Target: colicin immunity domain-containing protein from Citrobacter: MTNASLWLIDSFLSGALSASEFDKHYSVAWRNYRDSDDINEIDENTKLYVDCVFTALDLYCSDPKLRDDNYLDDCALLSEVASLNKRWRGSD

Starting antibody Fv, with each chain numbered sequentially: VH: QVQLVQSGAEVKKPGASVKVSCKASGYTFTESFIHWVRQAPGQGLEWMGYIFPFDGLPSYHQNFKDRVTMTRDTSISTAYMELSRLRSDDTAVYYCARLPPTPYGGYPMRIWGQGTTVTVSS VL: DIVMSQSPSSLSASVGDRVTITCKSSQSLYNVYYGTNSLAWYQQKPGKSPKLLIYWASNLESGVPDRFSGSGSGTDFTLTISSLQPEDFATYYCQQTQGDYTFGQGTKLEIK

This is the structural model for those sequences.
């Protein structure tokens, strides 16, 4: 469960998934993780990381017609998730 | 050992549909993407799309979006690709392929099925 | 789509020759976050599925002989076979793995 979220983040950061594809798959994986017993089996730093990635996706809007200054575009989402990944790897 | 085993050859008439299966073994089926690639006789490789077995959600190349459906059954570790409204130029070998599970993501197709020949003729 | 252009389309060579195949992409394949290029090379023999040779432009897949090597970055990539063996006569494909997973058109390597 948590492994799916981490793999999806890596797939997005590597360029294998577009921002909209990442949004699609990550939302399902995160809800599955949140609602599962697995939430009690991971360390707090990884829990924070995957939760913060979901928060970043909550600010993401792929449609330029609907997007204003309060939403992230594709490039801004990538930069935010990359920053979260760097902080997570550095907290080890 | 990690394997992808595909269903057998198919002969179809134009206008029909074909559904190719790809059974995975040797790894946790939901942990990696399954891609579909085809190759017409004497031609190169053409990416068709993928499915993520964890959530069952596909992504299709624009050229196939109107005619392809990719699904999976996690209970038997099997992915499916269905192509409808077949034309003679859909004659090809159809492959499934798996990206490895990895903390780094974005890897190429390391494991390929053996291929399924689909012949569309009148 | 990211367009992948291979050169040459076909090539005749003798056992023992050094062979070079090139691949160009329409946009950069360099990933700043991982420091890798999202480029793979495959070998395909008639009637067989493709076999992965090289990933991330220069990483040799396990079990692939070390006479195969990959180089390049950004948009220009090269597959080299340092001393061609009889089993190396095949068709070779590059593939970008950033986005829509397009393949080059292939390079057929034939015995001279």

All structures and binding outcomes here are computed predictions, not measurements.

## Round 1

What happens when heavy F33N removes a ring and light Y34F removes a hydroxyl?

Prediction: The variant ranks far worse than the start, which remains the working design. Heavy F33 lay against target L8 and L17, while light Y34 touched target L13 and S14 and hydrogen-bonded to D10. Asparagine probably suits leucines poorly, but the variant cannot be placed reliably, so its contacts are unknown.

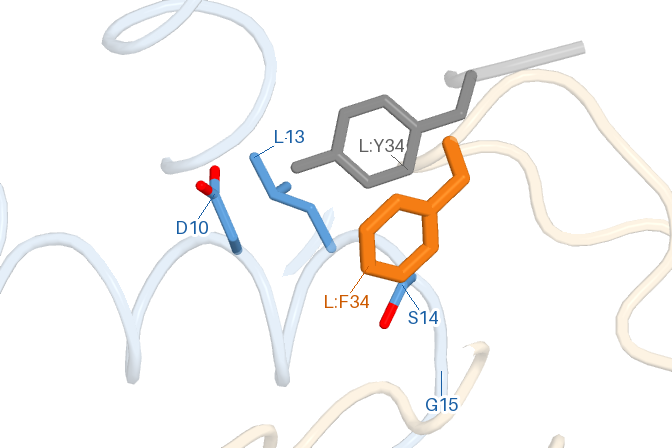
Light Y34F, overlaid on the earlier pose, with the old side chain gray, the new one orange and target D10, L13, S14 and G15 blue. Dashes in these pictures mark polar contacts in a single prediction; the text counts only contacts that most of the models share.

## Round 2

How does the design respond to replacing two phenylalanines, through heavy F29S and heavy F52L?

Prediction: The modelled interface improves greatly, and this becomes the working design. Heavy position 52 keeps target H25 and trades L8 for W7, while heavy position 29 makes no stable contact in either form. Heavy F33 exchanges target L8 for W7 and A16, and heavy E31 gains a hydrogen bond to the target A4 backbone. The smaller leucine may let these loops settle around the tryptophan, though neither substitution is tested alone.

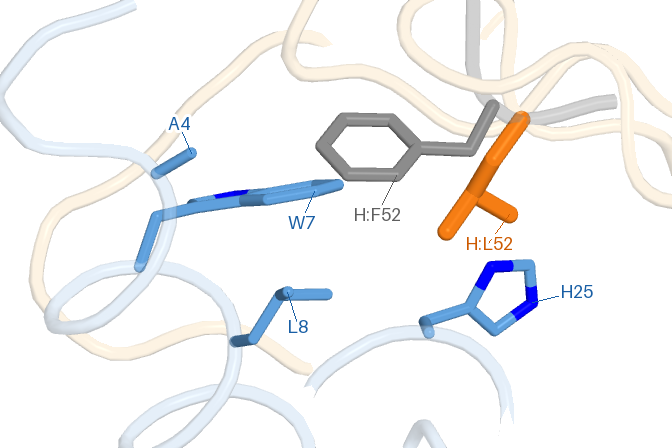
Heavy F52L with target A4, W7, L8 and H25.

## Round 3

What if heavy L52F restores that ring and heavy S32F adds another?

Prediction: This pair ranks far worse. Heavy F52 regains target L8, but heavy F32 finds no steady partner, and heavy E31 loses target A4 and W7. The added bulk may displace the first heavy loop.

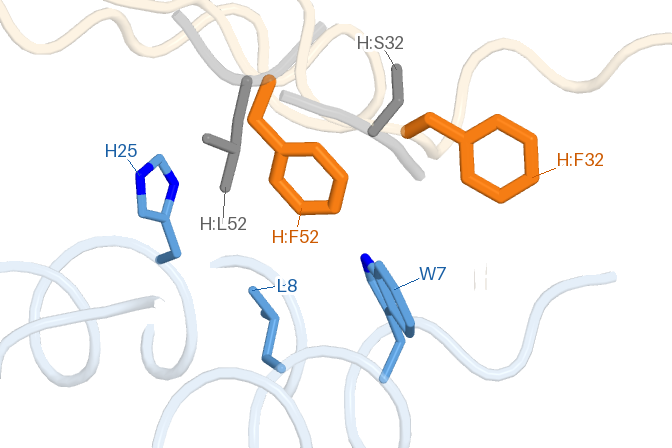
Heavy L52F and S32F with target W7, L8 and H25.

## Round 4

How does heavy S32F fare alongside light Y34F?

Prediction: The modelled interface deteriorates sharply. Without its hydroxyl, light F34 keeps target L13 but loses S14 and the hydrogen bonds to D10. Heavy F32 only grazes target W7, as serine did, so its ring seems to offer nothing in return.

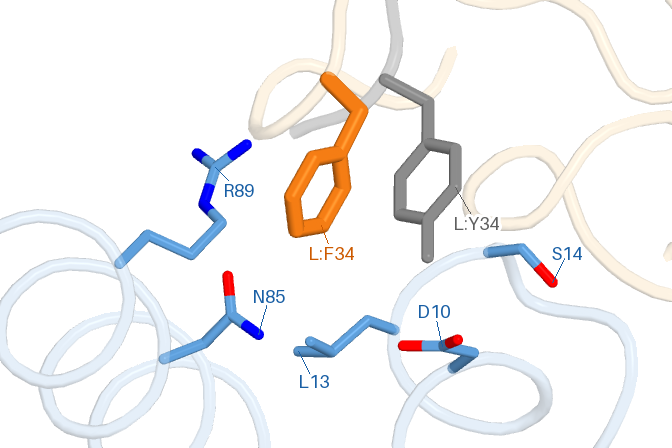
Light Y34F with target D10, L13 and S14.

## Round 5

What follows from heavy T102L together with light N31T?

Prediction: The result ranks far worse. Light N31 hydrogen-bonded to the backbone of target L13 and S14; threonine merely rests against S14, perhaps because it lacks the amide's reach. Heavy position 102 also gives up a faint contact with target W7.

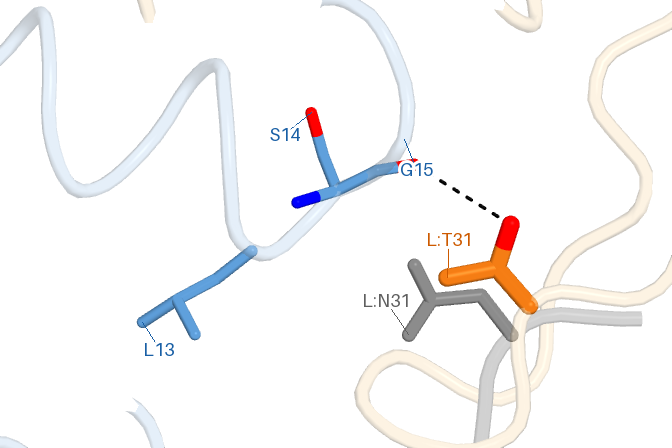
Light N31T with target L13, S14 and G15.

## Round 6

Do larger side chains, heavy G105K and light Y33W, help or hurt?

Prediction: Together they rank worse. Light W33 adds target S79 to the existing contacts with L78 and A82. However, heavy K105 has no steady partner where glycine brushed target S14, and heavy F54 loses target W7 and L8. The losses may outweigh the local gain.

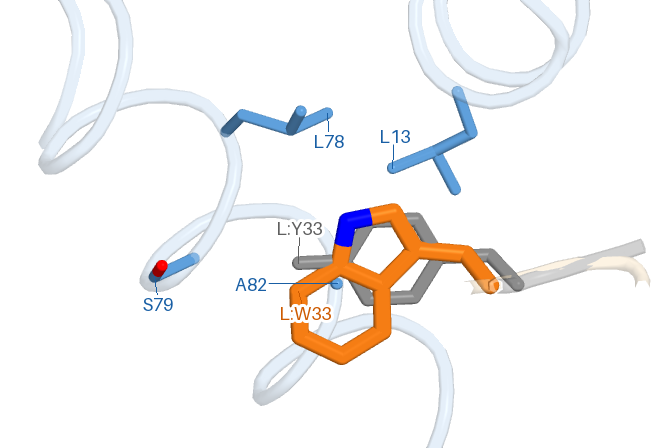
Light Y33W with target L13, L78, S79 and A82.

## Round 7

What comes of changing two tyrosines, with light Y34F and light Y101S?

Prediction: The modelled interface deteriorates. Light F34 stays against target L13 and S14 but cannot hydrogen-bond to D10. Light S101 loses both packing and a backbone hydrogen bond at target A16, probably because serine holds its hydroxyl too far away.

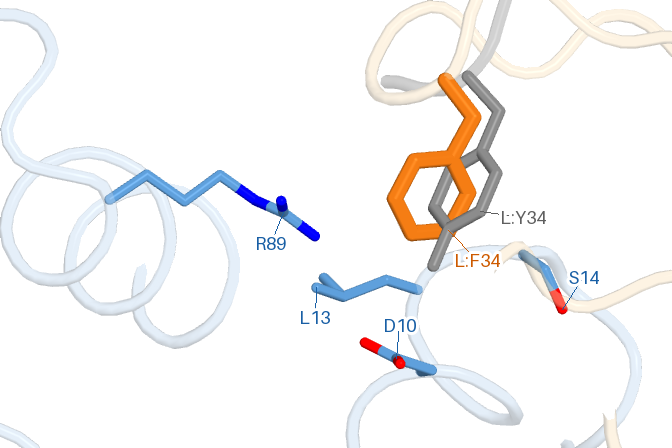
Light Y34F with target D10, L13, S14 and R89.

## Round 8

Where do heavy F54N and light Y34L leave the design?

Prediction: It ranks far worse, and no dependable model of the complex emerges. Heavy F54 had covered target M1, W7, L8 and A29, a nonpolar patch unlikely to favor asparagine. Leucine also cannot make the side-chain hydrogen bonds of light Y34, so either substitution could be responsible.

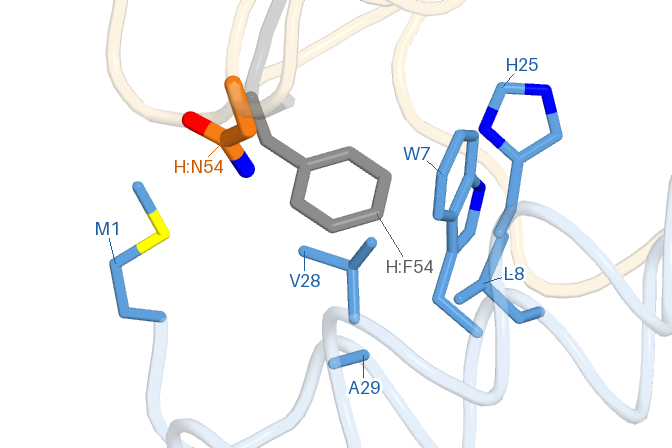
Heavy F54N, overlaid on the earlier pose, with target M1, W7, L8 and A29.

## Round 9

What is the effect of removing two charges, through heavy R110F and light D100T?

Prediction: The variant ranks better, and both substitutions join the working design. Neither position touches the target steadily, before or after, and light Y34 even loses a hydrogen bond to target D10. The contacts do not explain the gain; an effect on loop shape is one possibility.

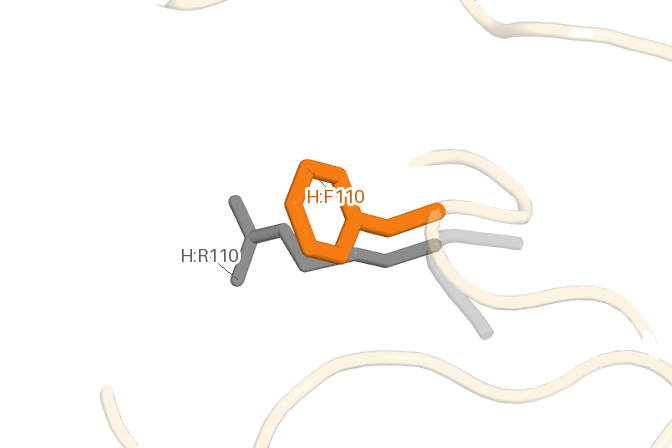
Heavy R110F, with no target residue near enough to draw.

## Round 10

How do heavy D55V and heavy G105N compare with the new working design?

Prediction: They rank far worse. Heavy position 55 trades a hydrogen bond to target H25 for nonpolar contact with V28. Heavy N105 loses the bond that glycine's backbone made to target S14, perhaps because the loop needs glycine's flexibility.

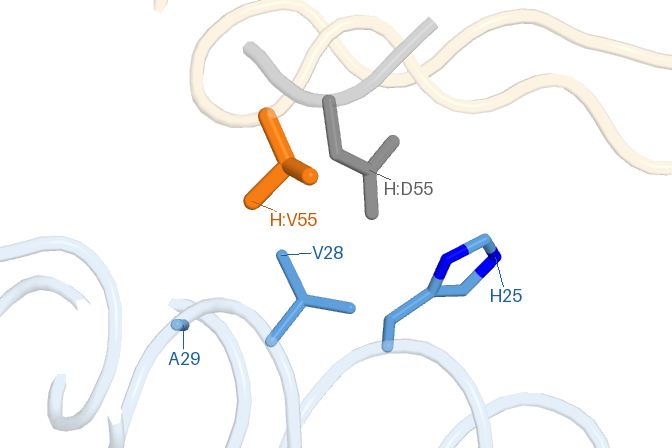
Heavy D55V with target H25, V28 and A29.

## Round 11

Suppose heavy E31N is combined with heavy G106F: what then?

Prediction: The modelled interface deteriorates. The shorter heavy N31 scarcely reaches target W7, which glutamate lay against. Heavy F106 now meets that tryptophan, where glycine skimmed target S14 and A16. Heavy F33 loses target A16 and heavy F54 loses target L8, suggesting that the new ring does not make up for disturbed packing.

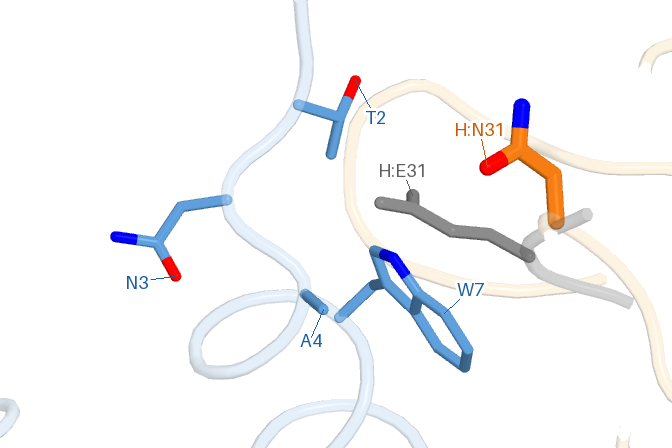
Heavy E31N with target T2, N3, A4 and W7.

## Round 12

What about heavy E31M with heavy F54Y?

Prediction: The ranking is essentially unchanged, and the working design stays. Heavy M31 keeps target W7 and adds A4. Heavy Y54 retains target A4 and A29, gives up W7 and L8, and hydrogen-bonds to N32. Gains and losses may roughly cancel.

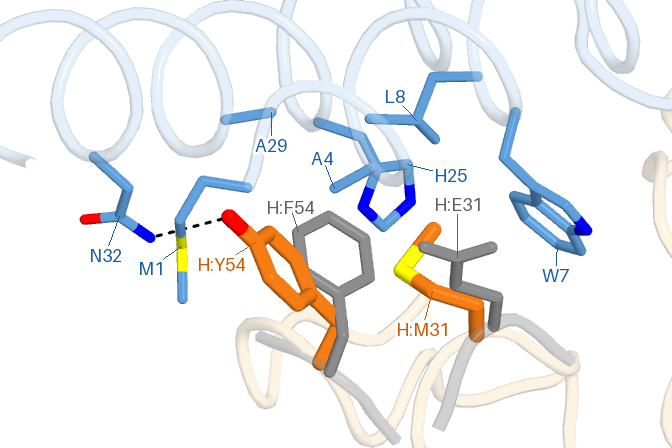
Heavy F54Y and E31M with target A4, W7, L8, A29 and N32.

## Round 13

How does the target receive two new rings, from heavy S59Y and light G99H?

Prediction: The design ranks worse. Heavy Y59 touches target E21, as serine did. Light H99 keeps the backbone bond to target G15, reaches S18 and hydrogen-bonds to E21. Losses elsewhere may matter more, including the bond from the heavy P58 backbone to target K24.

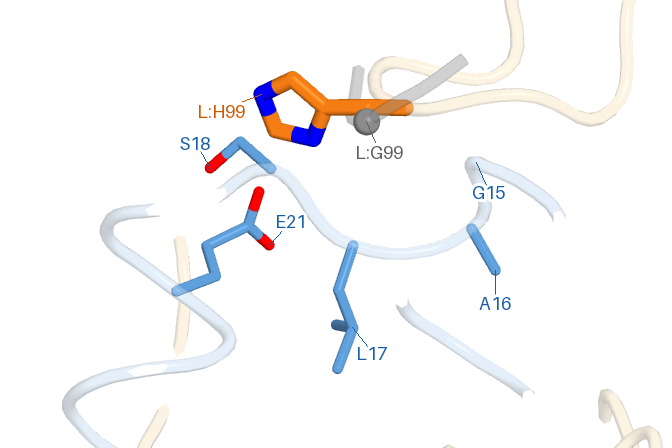
Light G99H with target G15, S18 and E21.

## Round 14

What happens when side chains shrink, through heavy S59G and light Y34T?

Prediction: The modelled interface deteriorates greatly. Heavy G59 retains only a trace of the contact with target E21, and light T34 hardly reaches target L13 and S14. Both seem too small to fill the space their predecessors occupied.

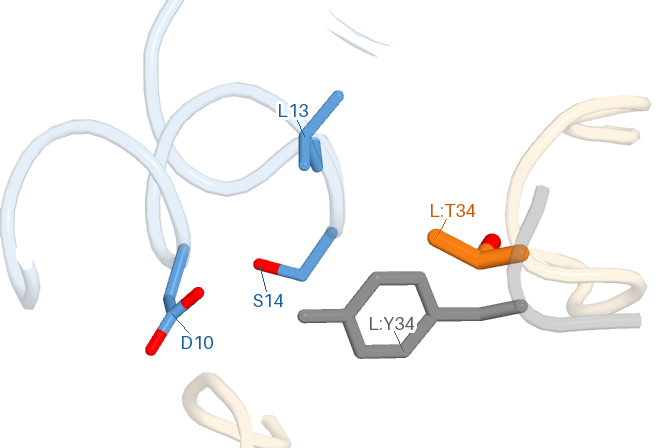
Light Y34T with target D10, L13 and S14.

## Round 15

How do the branched side chains of heavy S32I and light G99T fare?

Prediction: The combination ranks far worse. Heavy I32, like serine, only brushes target W7. Light T99 loses the backbone-to-backbone hydrogen bond with target G15. Since histidine kept that bond, branching next to the backbone may be what disrupts it.

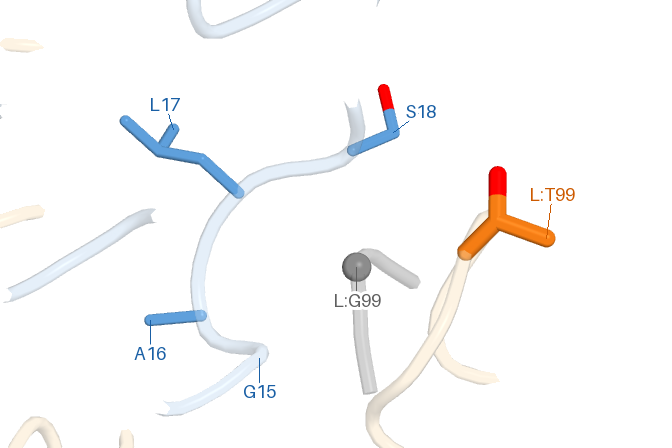
Light G99T with target G15, A16, L17 and S18.

## Round 16

What results from light Y34R paired with light Y101F?

Prediction: This variant ranks far worse and is not kept. Light R34 hydrogen-bonds to the target S14 backbone but leaves L13, which a ring probably covers better. Light F101 still lies against target A16, but has no hydroxyl to bond with its backbone.

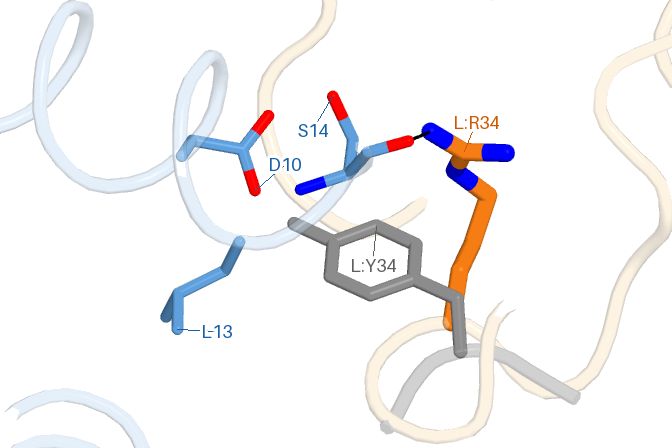
Light Y34R with target D10, L13 and S14.

## What the target wants

The best design overall comes from round 9. It carries heavy F29S, F52L and R110F with light D100T, ranks far better than the start, and has a confidently predicted interface.

Its sequence: VH: QVQLVQSGAEVKKPGASVKVSCKASGYTSTESFIHWVRQAPGQGLEWMGYILPFDGLPSYHQNFKDRVTMTRDTSISTAYMELSRLRSDDTAVYYCARLPPTPYGGYPMFIWGQGTTVTVSS VL: DIVMSQSPSSLSASVGDRVTITCKSSQSLYNVYYGTNSLAWYQQKPGKSPKLLIYWASNLESGVPDRFSGSGSGTDFTLTISSLQPEDFATYYCQQTQGTYTFGQGTKLEIK

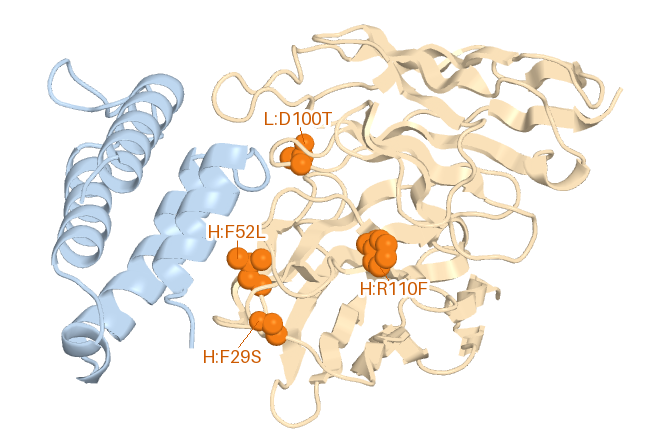
The final complex, with the target pale blue, the binder pale orange and side chains that differ from the start as orange spheres.

Because substitutions come in pairs, preferences at single positions are inferences. The predictions favor nonpolar cover around target W7, L8 and L17, supplied by rings at heavy 33 and 54 and the smaller leucine at heavy 52. A long side chain at heavy 31, glutamate or methionine, also reaches the tryptophan.

Along target L13 to A16, they favor hydrogen bonds to the backbone from light N31, G99 and Y101, with light Y34 packed alongside and heavy G105 bonding to target S14. Heavy D55 offers a polar partner to target H25, as the heavy P58 backbone does to target K24. Away from the contacts, the uncharged pair of heavy F110 and light T100 is preferred.

The predictions disfavor variants that add bulk at heavy 32, replace the glycines at heavy 105, heavy 106 or light 99, or give up light Y34. New contacts seldom appear to repay the loss of existing packing and backbone hydrogen bonds.